The target is the bacterial hydrogenase maturation nickel metallochaperone HypA.

Target sequence: MHELSIAHEIVETVRRYLPTGETKPVKRVSLRVGALNRLTPDSLRFCFEAASRGTVVEGAKLDIEETSGDEIRVVEFDLDDRSFP

Starting binder sequence: QLKKISKNRYILEHEFNVKEIFERLLKKHAKNNKALDDFLSAAEDIKKEYGDDKKKLEEEASKEAKKYIKKLGGSILLILILIEYIFFLVQQ

Folding the sequences together gives this model.
């Protein structure tokens, strides 16, 4: 199932771009997905939850904006506030 | 490129391509880069030739993948990634 492979890449990408020494968990990941990829948003969210387990991304919400075309893009991510771990 | 825009918020703007994702996974697990490149080129040619016939495309891509399994290392994980890649190729 290619949603799981894509979900793993999303998790890995966010992990790679996290600043060195960052200990705050990831709260939210914003994703833009083109309709031509024929991905099911609910399936991708399920796979993202599975792929994130055991990582600093675990528990993050995956916000998906569907667009036309064929892009898959991580737009931004938010870290959790230290006041609310 | 990563930009920090507030205390806890980052703009990343990282675009994926599903083809590139599979190529990266295959390169990570394959033991022979030349053989992998040869297979990927052959798979692209098969897609061009049989793209309108999903059953034939799957058959020919699977036959081609079998030719390269030994050279690529033949691990269970690699074989699973190849199977997923072939399904992606058929669904395009």
């Amino acid at each position: 199932m290619h949603e799981l492979s894509i979900a793993h890449e999303i998790v890995e990408t966010v992990r790679r771009y996290l600043p060195t020494g960052e200990t705050k968990p990831v709260k939210r990941v914003s994703l833009r997905v083109g309709a031509l990829n024929r991905l099911t948003p609910d399936s991708l969210r399920f796979c993202f939850e599975a792929a994130s387990r055991g990582t600093v991304v675990e528990g993050a919400k995956l916000d998906i904006e569907e667009t036309s075309g064929d892009e898959i893009r991580v737009v931004e991510f938010d870290l959790d506030d230290r006041s609310f771990p | 490129q990563l930009k920090k825009i507030s205390k806890n918020r980052y703009i990343l703007e990282h675009e994926f391509n599903v083809k590139e994702i599979f190529e990266r996974l295959l390169k990570k697990h394959a033991k022979n880069n030349k053989a992998l490149d040869d297979f990927l080129s052959a798979a692209e040619d098969i897609k061009k030739e049989y793209g309108d016939d999903k059953k034939k495309l799957e058959e020919e891509a699977s036959k081609e993948a079998k030719k390269y399994i030994k050279k690529l290392g033949g691990s269970i994980l690699l074989i699973l990634i190849l199977i997923e890649y072939i399904f992606f190729l058929v669904q395009q």

All structures and binding effects described here are computed, not measured.

## Design 1

Problem: The starting binder is the first reference. Its loop residue Phe16 packs against target Glu9, Ile10, Thr13, Ile72 and Val74, with a backbone hydrogen bond to Ile72. What does Phe16→Ile do?

Solution: The mutation is computed to be favorable, and this design becomes the reference. Ile16 keeps the backbone bond and the packing on target Glu9, Ile72 and Val74. Although it touches fewer residues, a compact, branched side chain may fit better between the target's helix and strand.

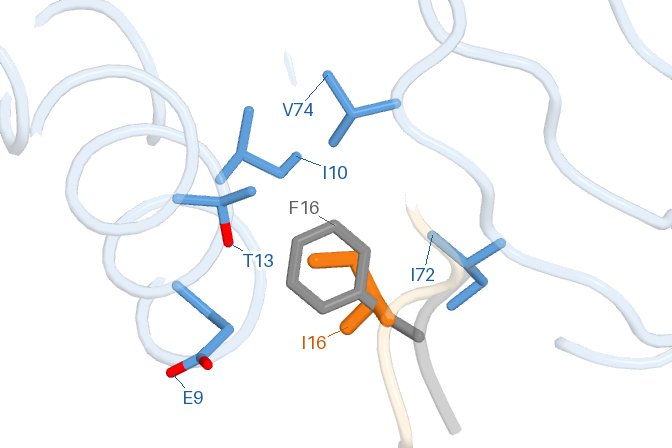
Phe16→Ile, with the old side chain in gray, the new in orange, and target Glu9, Ile10, Thr13, Ile72 and Val74 in blue. In every panel, a dashed line is a polar contact in that particular model; a bond that most other predictions lack is treated as absent in the text.

## Design 2

Problem: Binder Tyr10 lies against target Pro19, Phe77 and Leu79, Leu12 against Tyr17, Val74 and Phe77, and Ile16 against Glu9, Ile72 and Val74. How do Tyr10→Glu, Leu12→Ala and Ile16→Leu fare together?

Solution: The combination is computed to be unfavorable, and no reliable binding pose emerges. Glutamate and alanine probably cover this hydrophobic surface poorly, though no single mutation can be blamed.

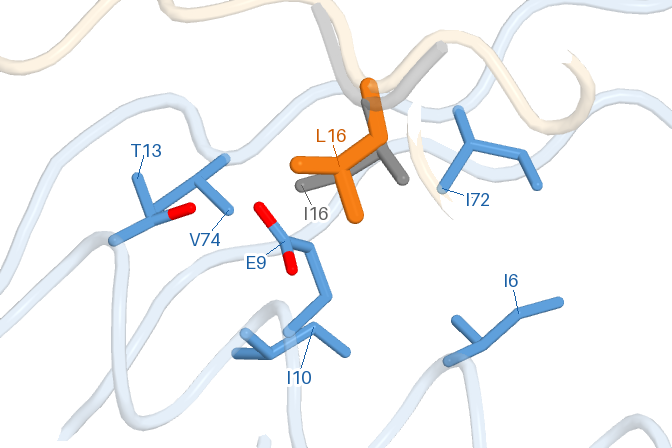
Ile16→Leu near target Ile6, Glu9, Ile10, Thr13, Ile72 and Val74.

## Design 3

Problem: Ile21, in the binder's first helix, rests on target Ile6 and Glu9. What follows from Ile21→Arg?

Solution: Arginine is computed to be unfavorable, leaving the complex's arrangement uncertain. It could in principle pair with target Glu9, but is perhaps too long for the space between the helices.

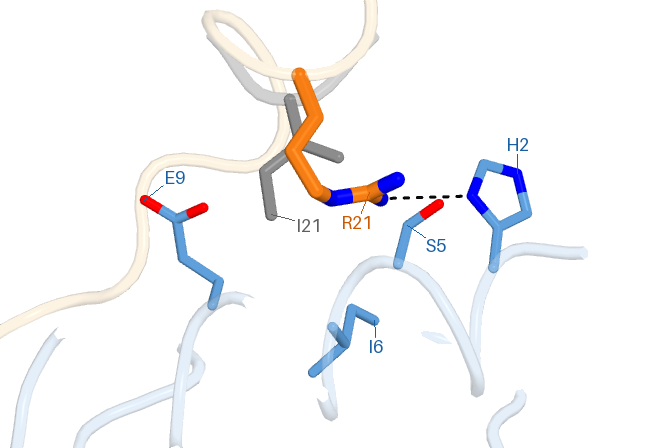
Ile21→Arg near target His2, Ser5, Ile6 and Glu9.

## Design 4

Problem: Binder Ile16 contacts target Glu9, Ile72 and Val74, Phe22 contacts target His2, and Asp37 has no lasting partner. What happens with Ile16→Leu, Phe22→Met and Asp37→Ala?

Solution: This set is computed to be unfavorable, with no dependable pose. Leu16 also appears in Design 2, so its different branching may fit poorly, but it is never tested alone.

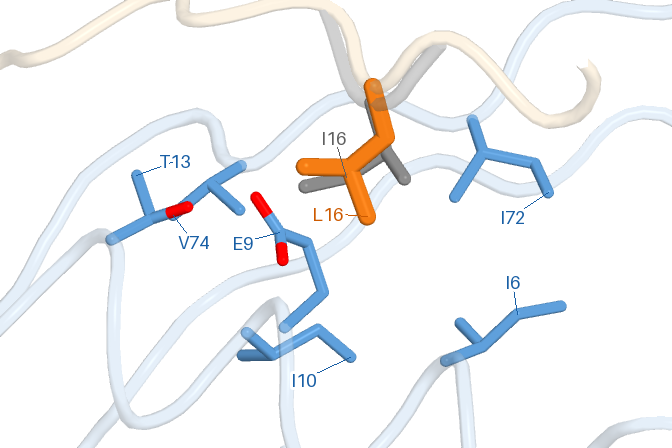
Ile16→Leu among target Ile6, Glu9, Ile10, Thr13, Ile72 and Val74.

## Design 5

Problem: Binder Glu13 forms salt bridges with target Arg32 and Arg73 and backbone bonds with Val74 and Val75. Binder Ile21 touches target Ile6 and Glu9, while Phe87 makes no steady contact. What comes of Glu13→Gln, Ile21→Ala and Phe87→Tyr?

Solution: The trio is computed to be strongly favorable and is carried into the new reference. Gln13 gives up the salt bridges but keeps the backbone bonds. Ala21 sits against target Ser5 and Glu9, Tyr87 reaches target Met1, and binder Val18 now meets target His2. Alanine may let the helices settle together, although the credit cannot be divided.

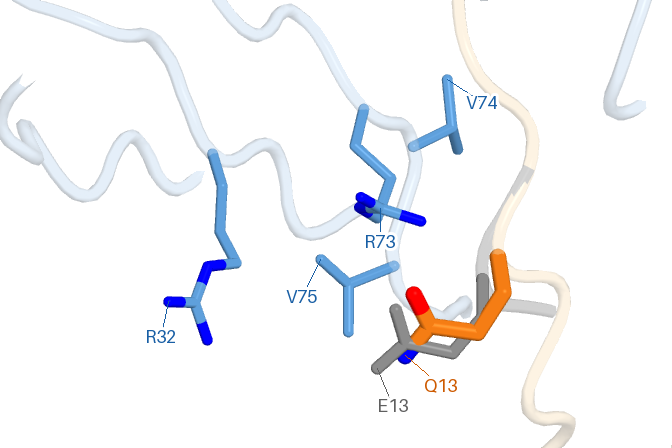
Glu13→Gln beside target Arg32, Arg73, Val74 and Val75.

## Design 6

Problem: Binder Arg9 makes salt bridges with target Glu76 and Asp78, and Ile16 packs on Glu9, Ile72 and Val74. Binder Glu84 hydrogen-bonds to the backbone of target Leu4 and Ser5. How do Arg9→Met, Ile16→His and Glu84→Gln compare?

Solution: They are computed to be strongly unfavorable, and the pose cannot be trusted. Each has a plausible cost: methionine cannot form salt bridges, histidine brings polarity to a largely hydrophobic site, and glutamine lacks the negative charge that suits the start of a helix.

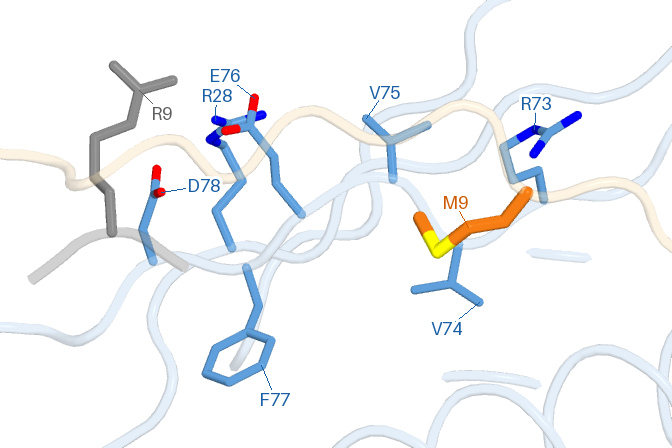
Arg9→Met, overlaid on the reference pose, with target Arg28, Arg73, Val74, Val75, Glu76, Phe77 and Asp78.

## Design 7

Problem: On a binder strand, Tyr10 covers target Pro19, Phe77 and Leu79. What is the effect of Tyr10→Val?

Solution: Valine is computed to be strongly unfavorable. It retains target Pro19, Phe77 and the backbone bond to Phe77, but both it and binder Asn8 lose their packing on Leu79. Valine suits strands, yet this patch seems to need the reach of a ring.

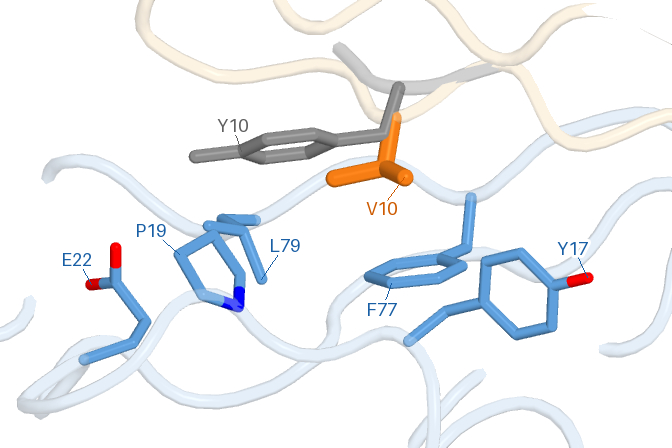
Tyr10→Val with target Tyr17, Pro19, Glu22, Phe77 and Leu79.

## Design 8

Problem: Binder Gln13 pairs with the backbone of target Val74 and Val75, His14 touches target Thr13, and Glu84 bonds to target Leu4 and Ser5. What results from Gln13→Asp, His14→Val and Glu84→Ser?

Solution: Together they are computed to be unfavorable. Asp13 gains a salt bridge to target Arg73 but loses its backbone bonds, and Ser84 only grazes target Met1 and Leu4. The lost hydrogen bonds probably outweigh both that bridge and Val14's added contact with target Tyr17.

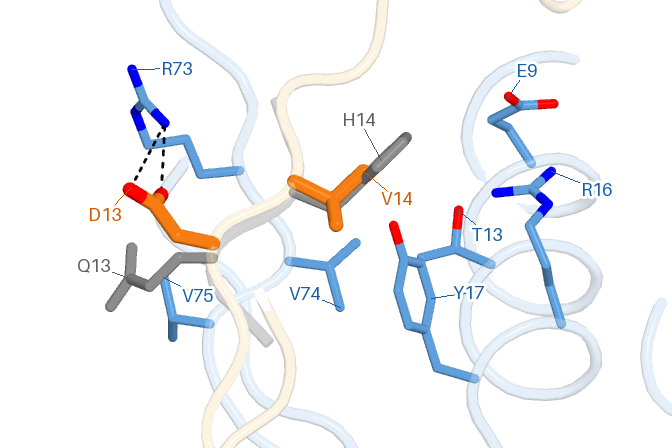
His14→Val and Gln13→Asp with target Glu9, Thr13, Arg16, Tyr17, Arg73, Val74 and Val75.

## Design 9

Problem: Binder Leu12 nestles among target Thr13, Tyr17, Val74 and Phe77, and Ala21 faces target Ser5 and Glu9. How does the interface respond to Leu12→Phe and Ala21→Arg?

Solution: The pair is computed to be strongly unfavorable and yields no credible pose. Both add bulk, so crowding is a likely cause. Arg21 is already unfavorable alone in Design 3, which leaves the role of Phe12 open.

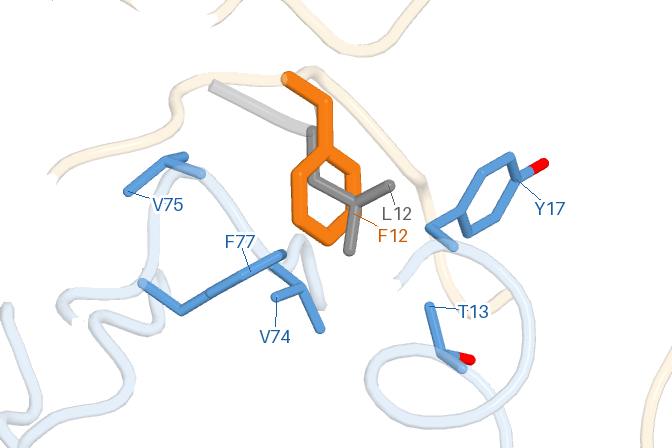
Leu12→Phe among target Thr13, Tyr17, Val74, Val75 and Phe77.

## Design 10

Problem: Binder Gln13 runs along target Val74 and Val75, Leu80 packs on target Leu4 and Phe46, and Glu84 bonds to Leu4 and Ser5. What do Gln13→Met, Leu80→Tyr and Glu84→Tyr bring?

Solution: The change is computed to be strongly unfavorable, without a well-defined pose. Two tyrosines may overfill the space around target Leu4, and Tyr84 removes a carboxylate that accepts backbone hydrogen bonds. The effect of Met13 cannot be separated out.

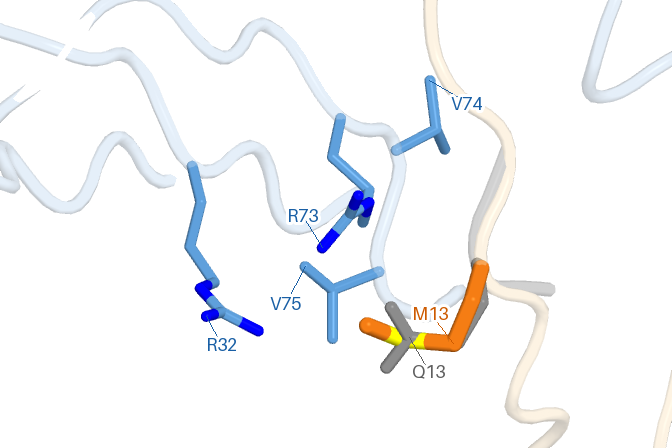
Gln13→Met near target Arg32, Arg73, Val74 and Val75.

## Design 11

Problem: Binder Phe22 now only brushes target Ser5. What does Phe22→Lys change?

Solution: Lysine is computed to be unfavorable. It hydrogen-bonds to target His2 and packs on Ser5, but binder Glu84 loses its contact with His2 and its bond to Leu4, and binder Ile81 also leaves Leu4. The phenyl ring may help hold the binder's helices in place.

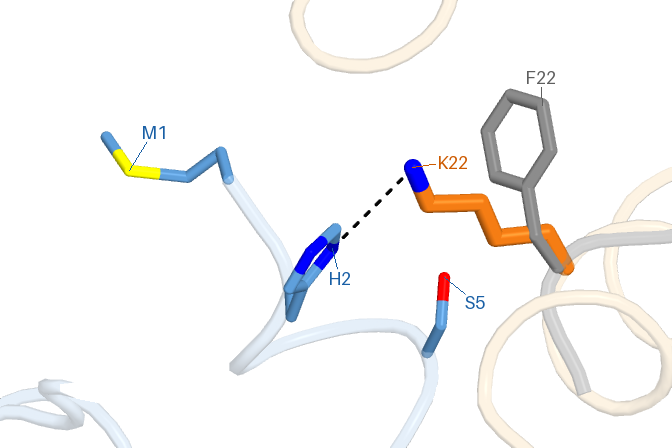
Phe22→Lys beside target Met1, His2 and Ser5.

## Design 12

Problem: Binder Ala21 lies against target Ser5 and Glu9, while Lys28 forms a salt bridge with target Glu12 near Arg15. How do Ala21→His and Lys28→Arg perform?

Solution: This pairing is computed to be strongly unfavorable. His21 hydrogen-bonds to target Ser5 and Glu9, but Arg28 has no steady partner, and binder Glu15 loses its bond to target Ile72. The ring might wedge the helices apart, though the arginine could account for the result.

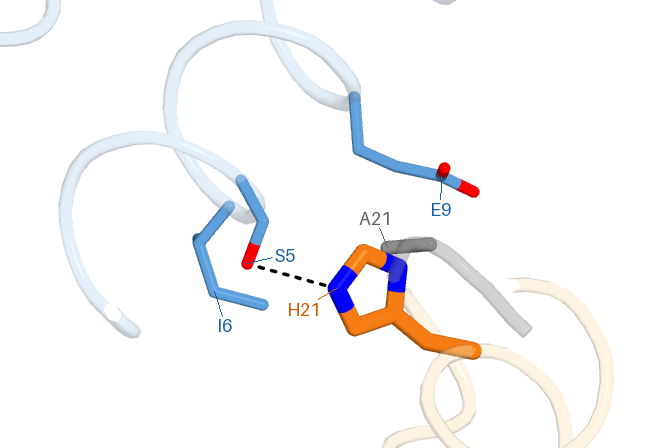
Ala21→His with target Ser5, Ile6 and Glu9.

## Design 13

Problem: Ile76, in the binder's fourth helix, lightly touches target Phe46, Ala50 and Arg53. What is the outcome of Ile76→Gln?

Solution: The mutation is computed to be strongly unfavorable. Gln76 holds no stable contact, and binder Val18 and Leu25 lose target His2 and Leu4, respectively. Such light contacts hardly explain so large an effect, so isoleucine may also support the binder's own packing.

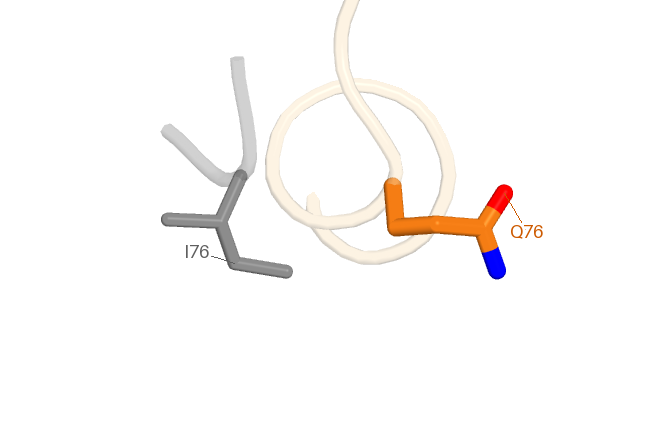
Ile76→Gln, with the reference binder overlaid on the new pose and no target residue near enough to draw.

## Design 14

Problem: Binder Ala21 meets target Ser5 and Glu9, and Phe22 skims Ser5. What happens with Ala21→Lys and Phe22→Gln?

Solution: The two are computed to be strongly unfavorable, and the binder cannot be placed reliably. This fits a limit on size at position 21, though losing the ring at position 22 may contribute.

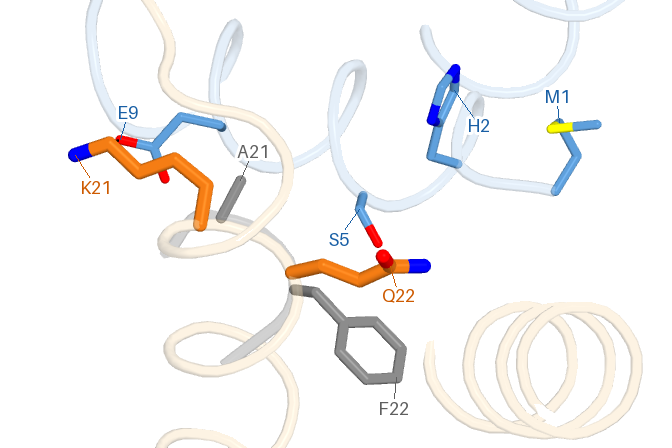
Ala21→Lys and Phe22→Gln near target Met1, His2, Ser5 and Glu9.

## Design 15

Problem: Binder Lys28 pairs with target Glu12, close to the positively charged Arg15. What does Lys28→Arg do alone?

Solution: Despite keeping the charge, it is computed to be strongly unfavorable. The salt bridge survives, but binder His29 loses its hydrogen bond and packing with target His8, and binder Leu80 leaves target Phe46. The broader guanidinium group probably disturbs its neighbors. His21 therefore need not be the cause of the result in Design 12.

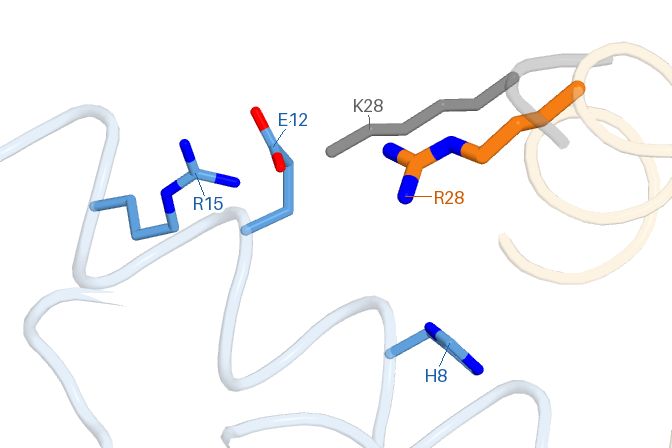
Lys28→Arg with target His8, Glu12 and Arg15.

## Design 16

Problem: Binder Ile5 grazes target Glu76, Lys28 bridges to target Glu12, and Leu80 rests on target Leu4 and Phe46. How do Ile5→Gly, Lys28→Asp and Leu80→Gln fare?

Solution: All three together are computed to be strongly unfavorable. Asp28 hydrogen-bonds to target His8, while binder His29 loses that partner, and neither Gly5 nor Gln80 keeps a steady contact. Giving up both a salt bridge and hydrophobic packing is the likely cost.

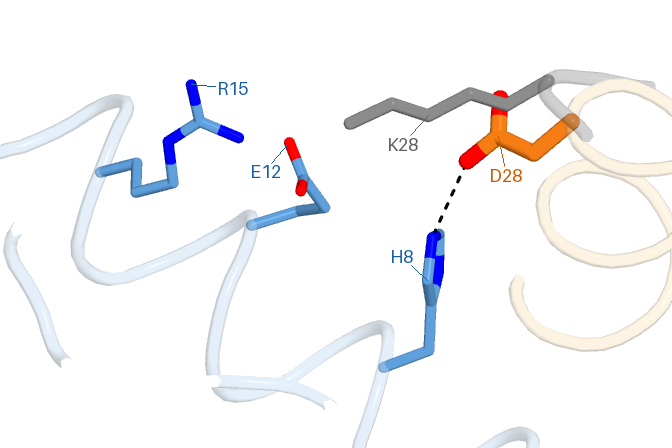
Lys28→Asp with target His8, Glu12 and Arg15.

## Design 17

Problem: Ile11, on a binder strand, makes only glancing contact with target Val75 and Glu76. What follows from Ile11→Asn?

Solution: Asparagine is computed to be strongly unfavorable. Its own contacts are just as faint and do not explain the result. It is a poorer strand former and may shift the binder, as suggested by binder Leu25 losing target Leu4 and Lys28 losing target Glu12.

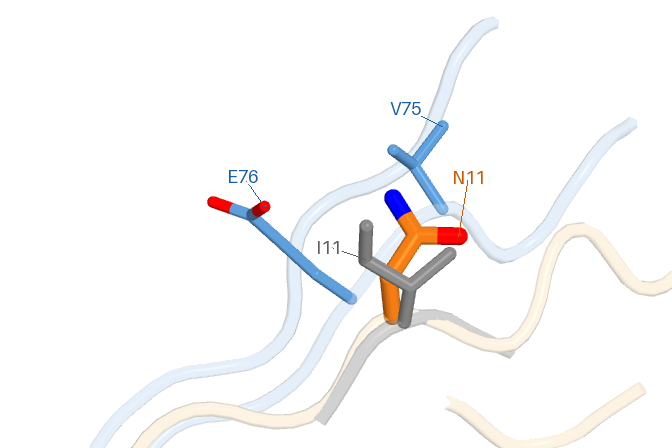
Ile11→Asn beside target Val75 and Glu76.

## Design 18

Problem: Binder His14 touches target Thr13 and bonds to the backbone of Val74, while Leu25 lies on target Leu4, Ser5 and His8. What comes of His14→Ile and Leu25→Met?

Solution: The pair is computed to be favorable and joins the reference. Ile14 keeps the earlier contacts and adds target Tyr17, Met25 retains the same partners, and binder Ile16 now reaches target Ile10. A hydrophobic, strand-favoring residue plausibly suits position 14, although neither mutation is tested alone.

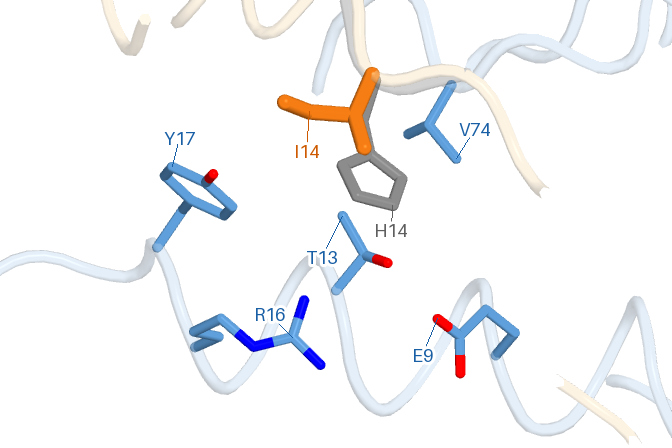
His14→Ile with target Glu9, Thr13, Arg16, Tyr17 and Val74.

## Design 19

Problem: Binder Leu12 packs on target Tyr17, Val74 and Phe77, Ile14 on Thr13 and Tyr17, and Phe22 lightly on Ser5. What results from Leu12→Phe, Ile14→Glu and Phe22→Asp?

Solution: This combination is computed to be strongly unfavorable, and no convincing pose remains. Phe12 may crowd its pocket, while the two acids replace hydrophobic side chains with charges that are costly to bury.

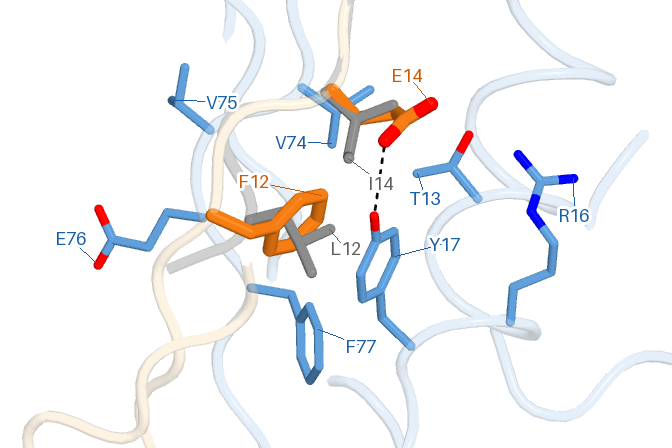
Leu12→Phe and Ile14→Glu with target Thr13, Arg16, Tyr17, Val74, Val75, Glu76 and Phe77.

## The resulting binder

Design 18 is the best overall, carrying Glu13→Gln, His14→Ile, Phe16→Ile, Ile21→Ala, Leu25→Met and Phe87→Tyr. Relative to the start it is computed to be strongly favorable, and its interface is predicted with confidence.

Final binder sequence: QLKKISKNRYILQIEINVKEAFERMLKKHAKNNKALDDFLSAAEDIKKEYGDDKKKLEEEASKEAKKYIKKLGGSILLILILIEYIYFLVQQ

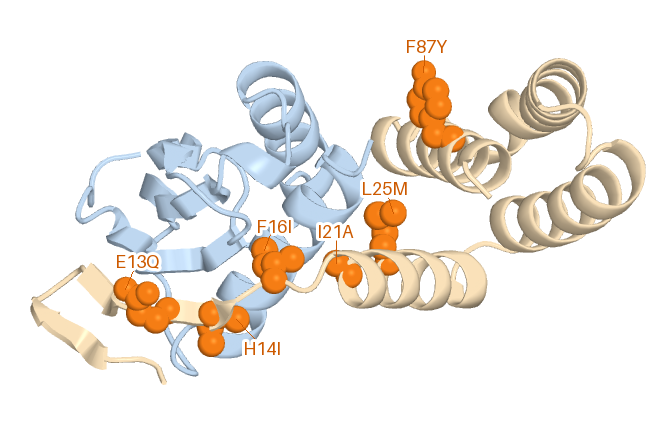
The final complex, with the target in pale blue, the binder in pale orange and side chains that differ from the start as orange spheres.

## What the predictions favor

Along target Ile72 to Leu79, the predictions favor a binder that pairs backbone to backbone and covers the adjoining hydrophobic surface. The preferred binder residues are an aromatic Tyr10, a medium-sized Leu12 and branched isoleucines at 11, 14 and 16. Neutral Gln13 keeps the pairing, while binder Arg9 and Glu15 complement target Glu76 and Arg73.

Against the target's first helix, they favor a small residue at binder position 21, a hydrophobic one at 25, and Lys28 facing target Glu12. Binder Leu77, Leu80 and Ile81 surround target Leu4, and Glu84 caps the start of that helix through hydrogen bonds to Leu4 and Ser5.

The changes to avoid are long or bulky side chains at binder position 21, a small one at 10, arginine at 28, and polar replacements for Ile11, Phe22 or Ile76, however lightly these touch the target. In these models, a new hydrogen bond or salt bridge does not by itself make up for disturbed packing or lost backbone bonds.